The target was an XS domain-containing protein from Setaria viridis, and the sequence used here may be just one domain of it.

Target sequence: MGWNWLVAPDTSKAHHSISSEEVNAMRGDLMLWPPVVVIHNSSIVSKAKDTEAKVVSMEEIEGVLANIGVPREKVKVSHGRPANQSVFLVKFQPTISGFQEAMRINDYFSSRNHGKEEFQQMRDGKGKKAAPVDNLEELLYAHIAVVEDLVYLDEEAKRRCKIRSKKEVEASADATLNLEP

The starting binder was a 70-residue minibinder: QPILFSLEELRSGAIVGFLSPEKKEEYYRRTGARNEEEAEEAFRAIRDRLPEGRDEYTLEDIREAELAAQ

Backbone model:
């Protein structure tokens, strides 16, 4: 693994059989390590003029995570960049359990149509407008961080962060077993 | 940052739940296990040999404990 692989433009140049969808799938496999979940506050991108971009606190984020089964002591929550986008980063432990929890949070929000794709559509003006504020969770969009999400990290965090394949992480559990083929 | 294995996940059935489907089937077949609790028992000797006072282990730590259990 290495940043040179990620910035090397030309795996597709060497192999004309690779579709753009296959390239996108490969990019979605490369995640930040330790695992990170990105949380977006949709109220800041809403075009609703009545409103009130809601200021969401770290304590409120921690409360939402606790309500969906991620206790405060298991993760580190920080602000992401840039400061005016109300982005939060949730850093998990560098373990298989940490990975599975990050994926569970990703899948939880995705299943409620509050995943990465839905947030992107909202930012592009194509998505559903934010619901009236009666549940903080309905303002939040979240997804596991992949390599393109490095933009949300400050420079020091980028230097400490590694890139791992989700497939590699999943395979590491298999490697703990004392089984012969 | 390496990929680590928590003491909690090594002592519980969680590791078995994280296996690929192919490895999970193979593991159940070879151990005769009927559930995740029985499937985890193969790690019993390894878990007893892991260095104390730590909450996280590398794959190398697990392999060394595996050798010590033989």
């Amino acid at each position: 693994m290495g940043w040179n692989w990620l910035v090397a433009p030309d795996t597709s140049k060497a192999h004309h059989s690779i579709s753009s969808e296959e390239v996108n799938a490969m990019r979605g496999d490369l995640m930040l390590w330790p695992p990170v979940v990105v949380i977006h506050n949709s109220s800041i991108v809403s075009k609703a003029k009545d409103t009130e971009a809601k200021v969401v606190s770290m304590e409120e984020i921690e409360g939402v995570l606790a309500n969906i089964g991620v206790p405060r002591e298991k993760v580190k929550v920080s602000h992401g960049r840039p400061a005016n986008q109300s982005v939060f980063l949730v850093k998990f432990q560098p373990t298989i359990s940490g990975f599975q929890e990050a994926m569970r949070i990703n899948d939880y929000f995705s299943s409620r149509n509050h995943g990465k794709e839905e947030f992107q559509q909202m930012r592009d003006g194509k998505g559903k407008k934010a619901a009236p504020v009666d549940n903080l969770e309905e303002l939040l969009y979240a997804h596991i961080a992949v390599v393109e999400d490095l933009v949300y990290l400050d420079e020091e965090a980028k230097r400490r962060c590694k890139i791992r394949s989700k497939k590699e992480v999943e395979a590491s559990a298999d490697a703990t077993l004392n089984l012969e083929p | 940052q390496p990929i680590l294995f928590s003491l909690e996940e090594l002592r519980s059935g969680a590791i078995v739940g994280f296996l690929s489907p192919e490895k999970k089937e193979e593991y159940y077949r070879r151990t005769g296990a009927r559930n995740e609790e029985e499937a985890e028992e193969a790690f019993r000797a390894i878990r007893d040999r892991l260095p104390e006072g730590r909450d996280e282990y590398t794959l190398e730590d697990i392999r060394e404990a595996e050798l010590a259990a033989q």

The site had two main parts. One was a loop running into a helix, from the target's Pro94 to Gln100, with Trp33 and Arg164 on nearby strands. The other was the target's last helix and its tail, from Glu168 onward. All structures were computational predictions, and all outcomes were calculated from their interfaces rather than measured. Each design was made from the best design so far and compared with it.

## Design 1: Phe5→Tyr

Phe5→Tyr gave a predicted loss of affinity. In the binder's opening loop, Phe5 had rested against the target's Ile96, Ser172 and Thr176, bridging both parts of the site. With tyrosine, no reliable binding position emerged. The added hydroxyl may have been hard to fit there, or lacked a partner to make up for the water it shed.

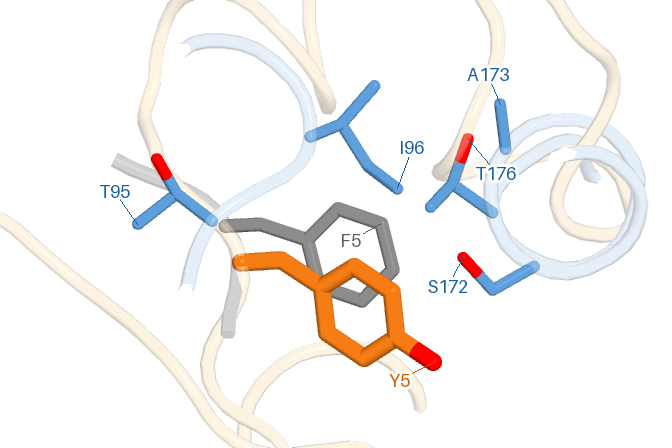
Phe5→Tyr near the target's Ile96, Ser172 and Thr176, with the old side chain gray, the new one orange and target residues blue. Each close-up shows one of several predicted models, with close polar atoms joined by dashes; the text follows the consensus of the predictions, so the two can differ.

## Design 2: Tyr27→Phe

With Tyr27→Phe, predicted affinity decreased. Tyr27, in the binder's third helix, had lain against the target's Leu177 and Leu179, whereas the mutant could not be placed with confidence. Phenylalanine would normally suit leucine neighbours, so the result suggested that tyrosine's extra reach or polar tip mattered.

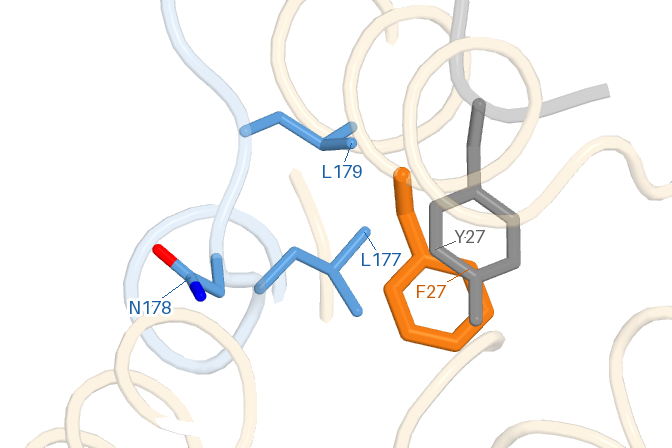
Tyr27→Phe beside the target's Leu177, Asn178 and Leu179.

## Design 3: Leu4→Thr

The mutation Leu4→Thr led to a predicted loss and an uncertain binding position. Binder residue Leu4 had leaned on the target's Pro94 while its backbone hydrogen-bonded to those of Pro94 and Ile96. Threonine is shorter, more polar and branched near the backbone, so it probably covered the proline poorly and may have disturbed that pairing.

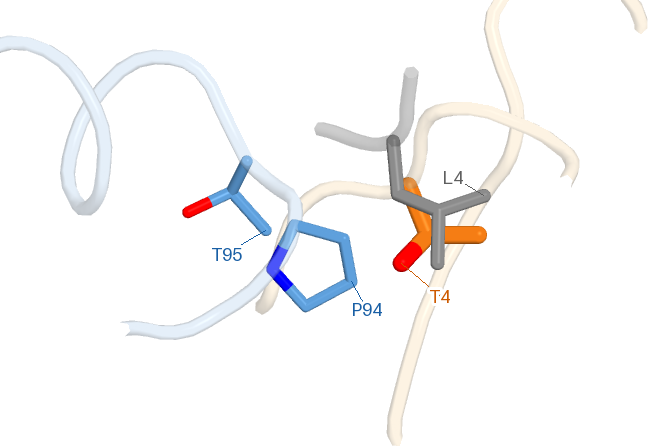
Leu4→Thr next to the target's Pro94 and Thr95.

## Design 4: Asp48→Ile

Asp48→Ile produced a predicted gain. Neither residue, in the binder's fourth helix, made lasting contact with the target, so direct contacts did not explain it. Isoleucine might have steadied the helix, which aspartate tends to weaken. The mutation was carried forward in the new best design so far.

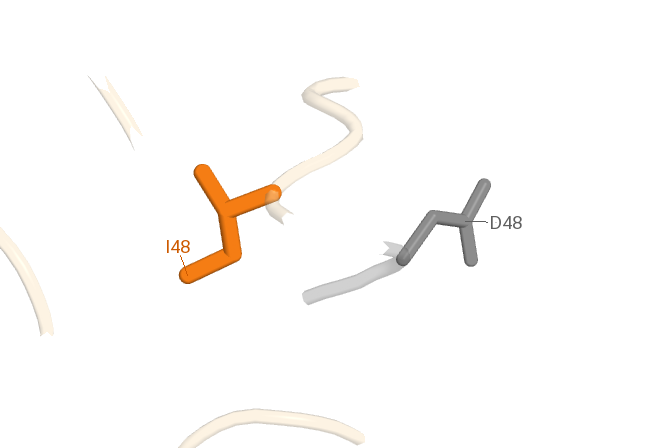
Asp48→Ile, with no target residue close enough to be drawn.

## Design 5: Tyr27→Phe with Ile48 in place

When Tyr27→Phe was tried on this background, predicted affinity fell sharply. The binder's Tyr27 had now been touching the target's Leu177 alone, and again the mutant found no dependable position. The repeat strengthened the inference that a plain phenyl ring was not enough here.

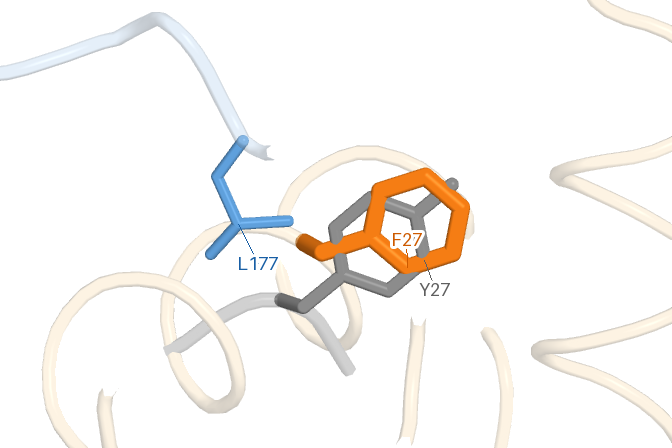
Tyr27→Phe beside the target's Leu177.

## Design 6: Leu4→Met, Phe43→Tyr and Glu56→Met

Together, Leu4→Met, Phe43→Tyr and Glu56→Met increased predicted affinity. The binder's Met4 kept the packing and backbone hydrogen bond with the target's Pro94, but gave up leucine's bond to Ile96 and contact with Thr95. In the fourth helix, Tyr43 grazed the target's Thr176, where Phe43 had by then lacked a stable contact. In a binder loop, Met56 covered the target's Pro94 as well as Thr95, which Glu56 had already touched.

Elsewhere, binder Leu19 reached the target's Ala173, while binder Ile15 lost touch with the target's Ile96. Flexible, nonpolar methionines plausibly suited the proline's ring, but no single mutation could be credited. All three were carried forward.

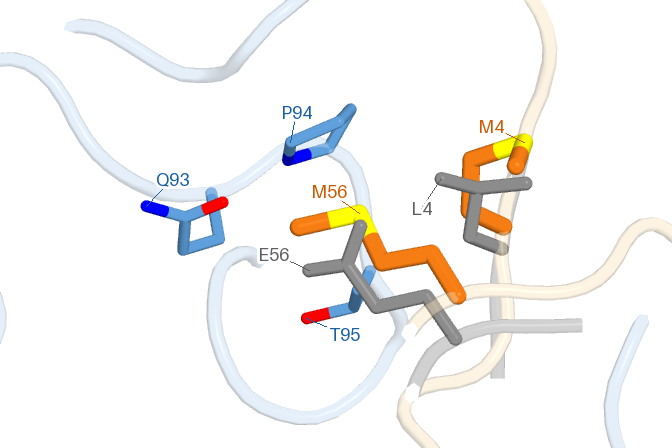
Leu4→Met and Glu56→Met around the target's Gln93, Pro94 and Thr95.

## Design 7: Glu64→Asp

Glu64→Asp brought a large predicted loss, with no trustworthy model of the complex. Glu64, in the binder's fifth helix, had no persistent target contact, so the interface offered no explanation. Aspartate keeps the charge but is a poorer helix former, which may have mattered.

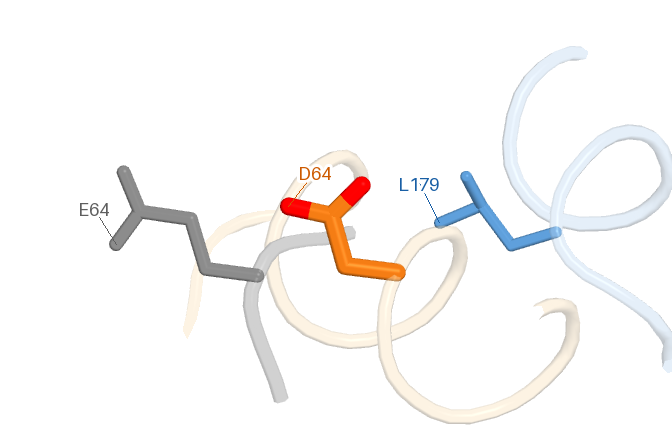
Glu64→Asp with the target's Leu179.

## Design 8: Glu66→Gln

After Glu66→Gln, predicted affinity was essentially unchanged. Glu66, also in the binder's fifth helix, had no regular partner on the target at this stage, whereas glutamine hydrogen-bonded to the backbone of the target's Thr176. An amide can donate such a bond, but it may merely have replaced one to water. The mutation was not kept.

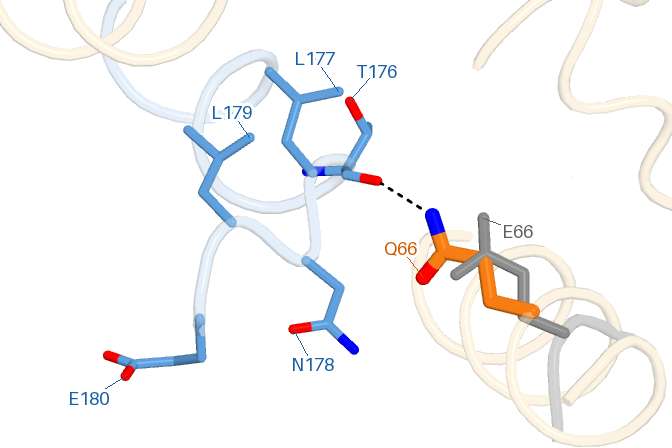
Glu66→Gln near the target's stretch from Thr176 to Glu180.

## Design 9: Arg63→Gln

A large predicted loss followed Arg63→Gln. In the starting design, this fifth-helix arginine had hydrogen-bonded to the backbone of the target's Ala175, but in the best design so far it only brushed that residue. The mutant's placement was unreliable. Arginine's length or charge may have helped, although so light a contact hardly explained the drop.

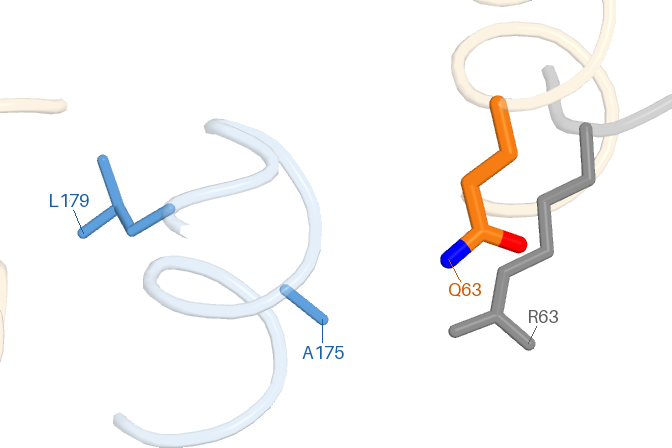
Arg63→Gln near the target's Ala175 and Leu179.

## Design 10: Gln1→Leu, Glu9→Arg and Leu19→Asn

Combining Gln1→Leu, Glu9→Arg and Leu19→Asn decreased predicted affinity greatly, and left the binding position unresolved. The binder's Gln1 had made backbone hydrogen bonds to the target's Trp33 and Arg164 and nestled against Trp33, Pro34 and Pro94. Glu9, in the binder's first helix, had hydrogen-bonded to the backbone and side chain of the target's Ser97. Leu19, in a binder loop, had touched the target's Ala173 and Leu177.

Arginine could not take over glutamate's role as a hydrogen-bond acceptor, and asparagine put a polar group against a nonpolar patch. Either was a plausible cause, but the three effects could not be separated.

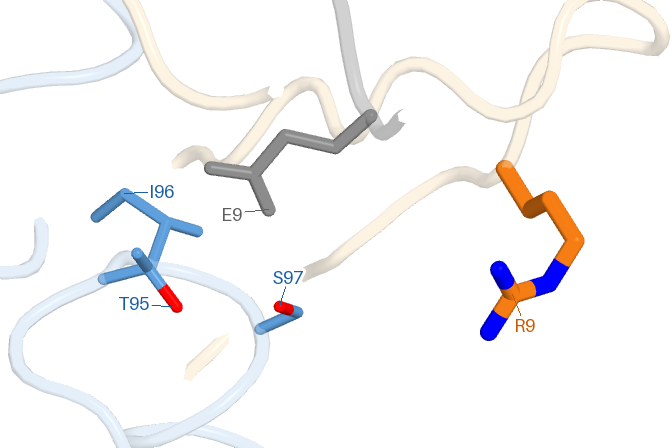
Glu9→Arg beside the target's Thr95, Ile96 and Ser97.

## Design 11: Glu9→Val

Glu9→Val, made alone, resulted in a large predicted loss and no credible bound arrangement. Valine's side chain could form neither of the hydrogen bonds from binder Glu9 to the target's Ser97. Since arginine also lacks an acceptor, both results fitted the idea that this spot needed one.

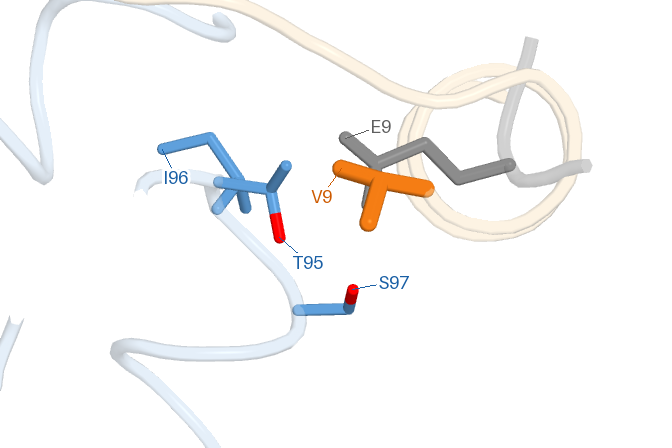
Glu9→Val beside the target's Thr95, Ile96 and Ser97.

## Design 12: Glu8→Lys

With Glu8→Lys, predicted affinity dropped steeply. Glu8, in the binder's first helix, had formed a salt bridge with the target's Lys74 at the start, though by now the two scarcely met. The mutant could not be positioned reliably. Because charges act at a distance, repulsion between the lysines was a reasonable guess at the cause.

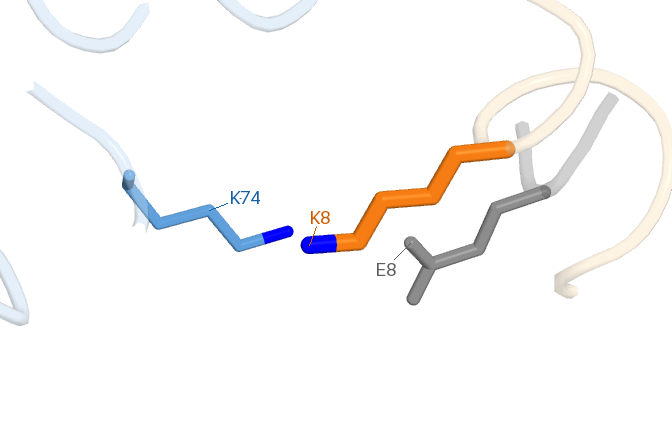
Glu8→Lys near the target's Lys74.

## Design 13: Met4→Leu, Tyr27→Leu and Tyr43→Phe

The set Met4→Leu, Tyr27→Leu and Tyr43→Phe gave a large predicted loss, with no convincing placement. Beforehand, binder Met4 had held the target's Pro94, binder Tyr27 had met Leu177, and binder Tyr43 had skimmed Thr176. Two mutations restored starting residues, which cast suspicion on the smaller, wholly nonpolar Leu27. However, undoing part of design 6 could also have contributed.

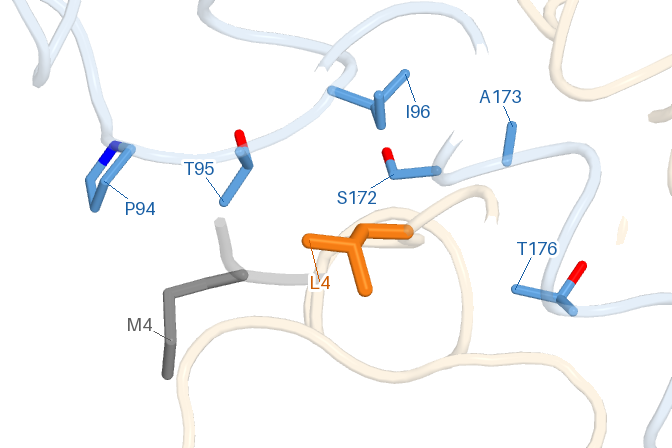
Met4→Leu with the target's Pro94, Thr95, Ile96, Ser172, Ala173 and Thr176.

## Design 14: Ser6→Gly

Predicted affinity after Ser6→Gly was far lower, and the binder's position was in doubt. Ser6, in the binder's opening loop, had only just reached the target's Thr95, which seemed too little to explain the result. Glycine's flexibility may have loosened the loop that presented Met4 and Phe5.

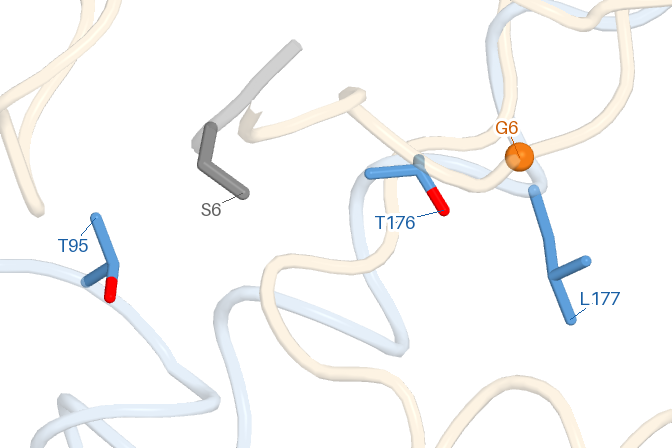
Ser6→Gly with the target's Thr95, Thr176 and Leu177.

## Design 15: Glu66→Thr

Glu66→Thr caused a large predicted loss. Binder Glu66 had no consistent target contact to lose, and the mutant gave no dependable complex to inspect. Since glutamine had been tolerated, charge was probably not the issue. Short, branched threonine may instead have suited the fifth helix less well than either longer residue.

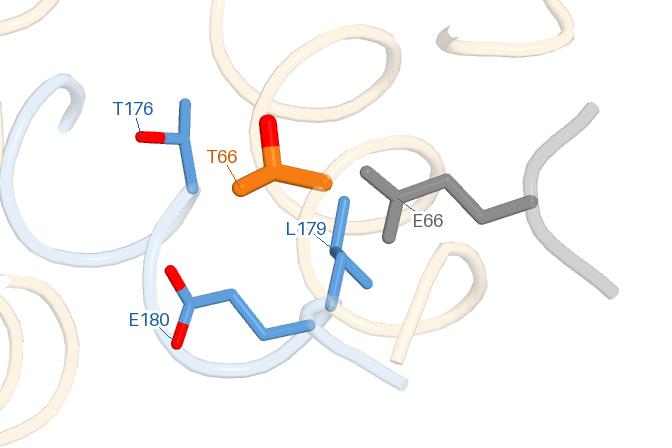
Glu66→Thr near the target's Thr176, Leu179 and Glu180.

## Design 16: Tyr27→Trp

Tyr27→Trp yielded a large predicted gain. Like tyrosine, the binder's tryptophan lay against the target's Leu177. In addition, binder Arg30 gained a hydrogen bond to that leucine's backbone, and binder Ile15 regained contact with the target's Ile96. The broader ring may have covered the leucine better and helped seat the binder.

Tryptophan and tyrosine both reach farther than phenylalanine or leucine, and both carry a polar group. Neither showed a hydrogen bond to the target, so size and polarity could not be disentangled. Trp27 was carried forward.

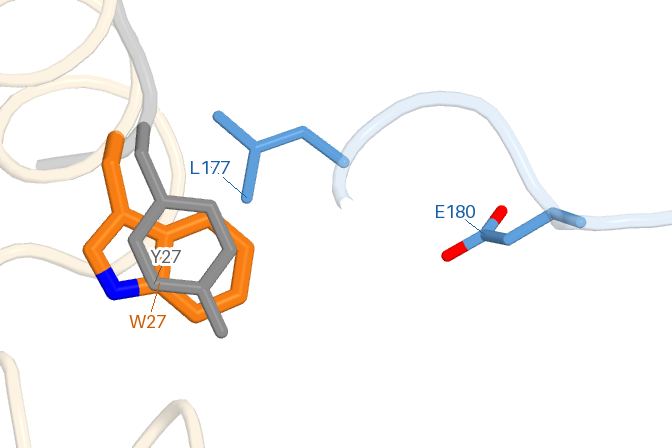
Tyr27→Trp beside the target's Leu177 and Glu180.

## Design 17: Ile3→His

For Ile3→His, the outcome was a large predicted loss. In the binder's opening loop, Ile3 had been tucked against the target's Trp33, Glu168 and Val169, while the mutant settled into no reliable position. A flat, polar histidine ring probably matched this largely nonpolar niche poorly.

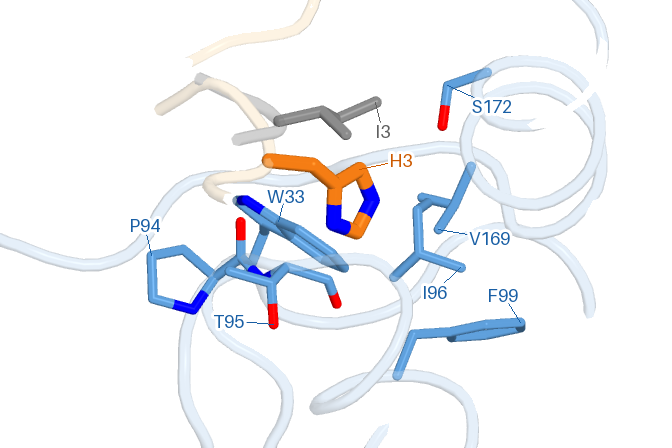
Ile3→His among target residues including Trp33, Ile96, Phe99 and Val169.

## What this target wants from a binder

Design 16 was the best overall, with a confidently modelled interface and a large predicted gain over the start. It carried Leu4→Met, Tyr27→Trp, Phe43→Tyr, Asp48→Ile and Glu56→Met.

Final sequence: QPIMFSLEELRSGAIVGFLSPEKKEEWYRRTGARNEEEAEEAYRAIRIRLPEGRDMYTLEDIREAELAAQ

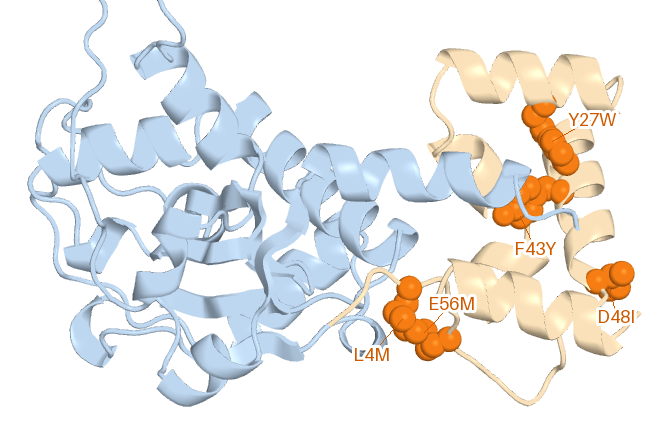
The whole final complex, with the target pale blue, the binder pale orange and side chains that differ from the start as orange spheres.

The predictions favored an opening loop that hydrogen-bonded through its backbone to the target's Trp33, Arg164 and Pro94 and presented nonpolar side chains. On the binder, that meant isoleucine at position 3, methionine or leucine at 4, and phenylalanine at 5. They also favored an acceptor at position 9, where glutamate engaged the target's Ser97. Binder Met56 added cover over the target's Pro94 and Thr95, though it was never tested alone.

At the target's Leu177, the predictions favored a large aromatic residue at binder position 27, with tryptophan best. In the final model, binder Tyr43 hydrogen-bonded to the target's Thr176, and binder Arg30 and Arg47 bonded to the backbones of Leu177 and Thr176, respectively. Binder Ser20 and Lys23 met the target's Asp174, while binder Ile15 and Phe18 covered its Ile96. These supporting residues were not tested individually.

The predictions argued against more polar residues at binder positions 3 to 5, phenylalanine at 27, loss of the acceptor at 9, and lysine at 8 facing the target's Lys74. They also disfavored glycine at 6, glutamine at 63, aspartate at 64 and threonine at 66, while favoring isoleucine at 48, so even positions with little or no target contact deserved care.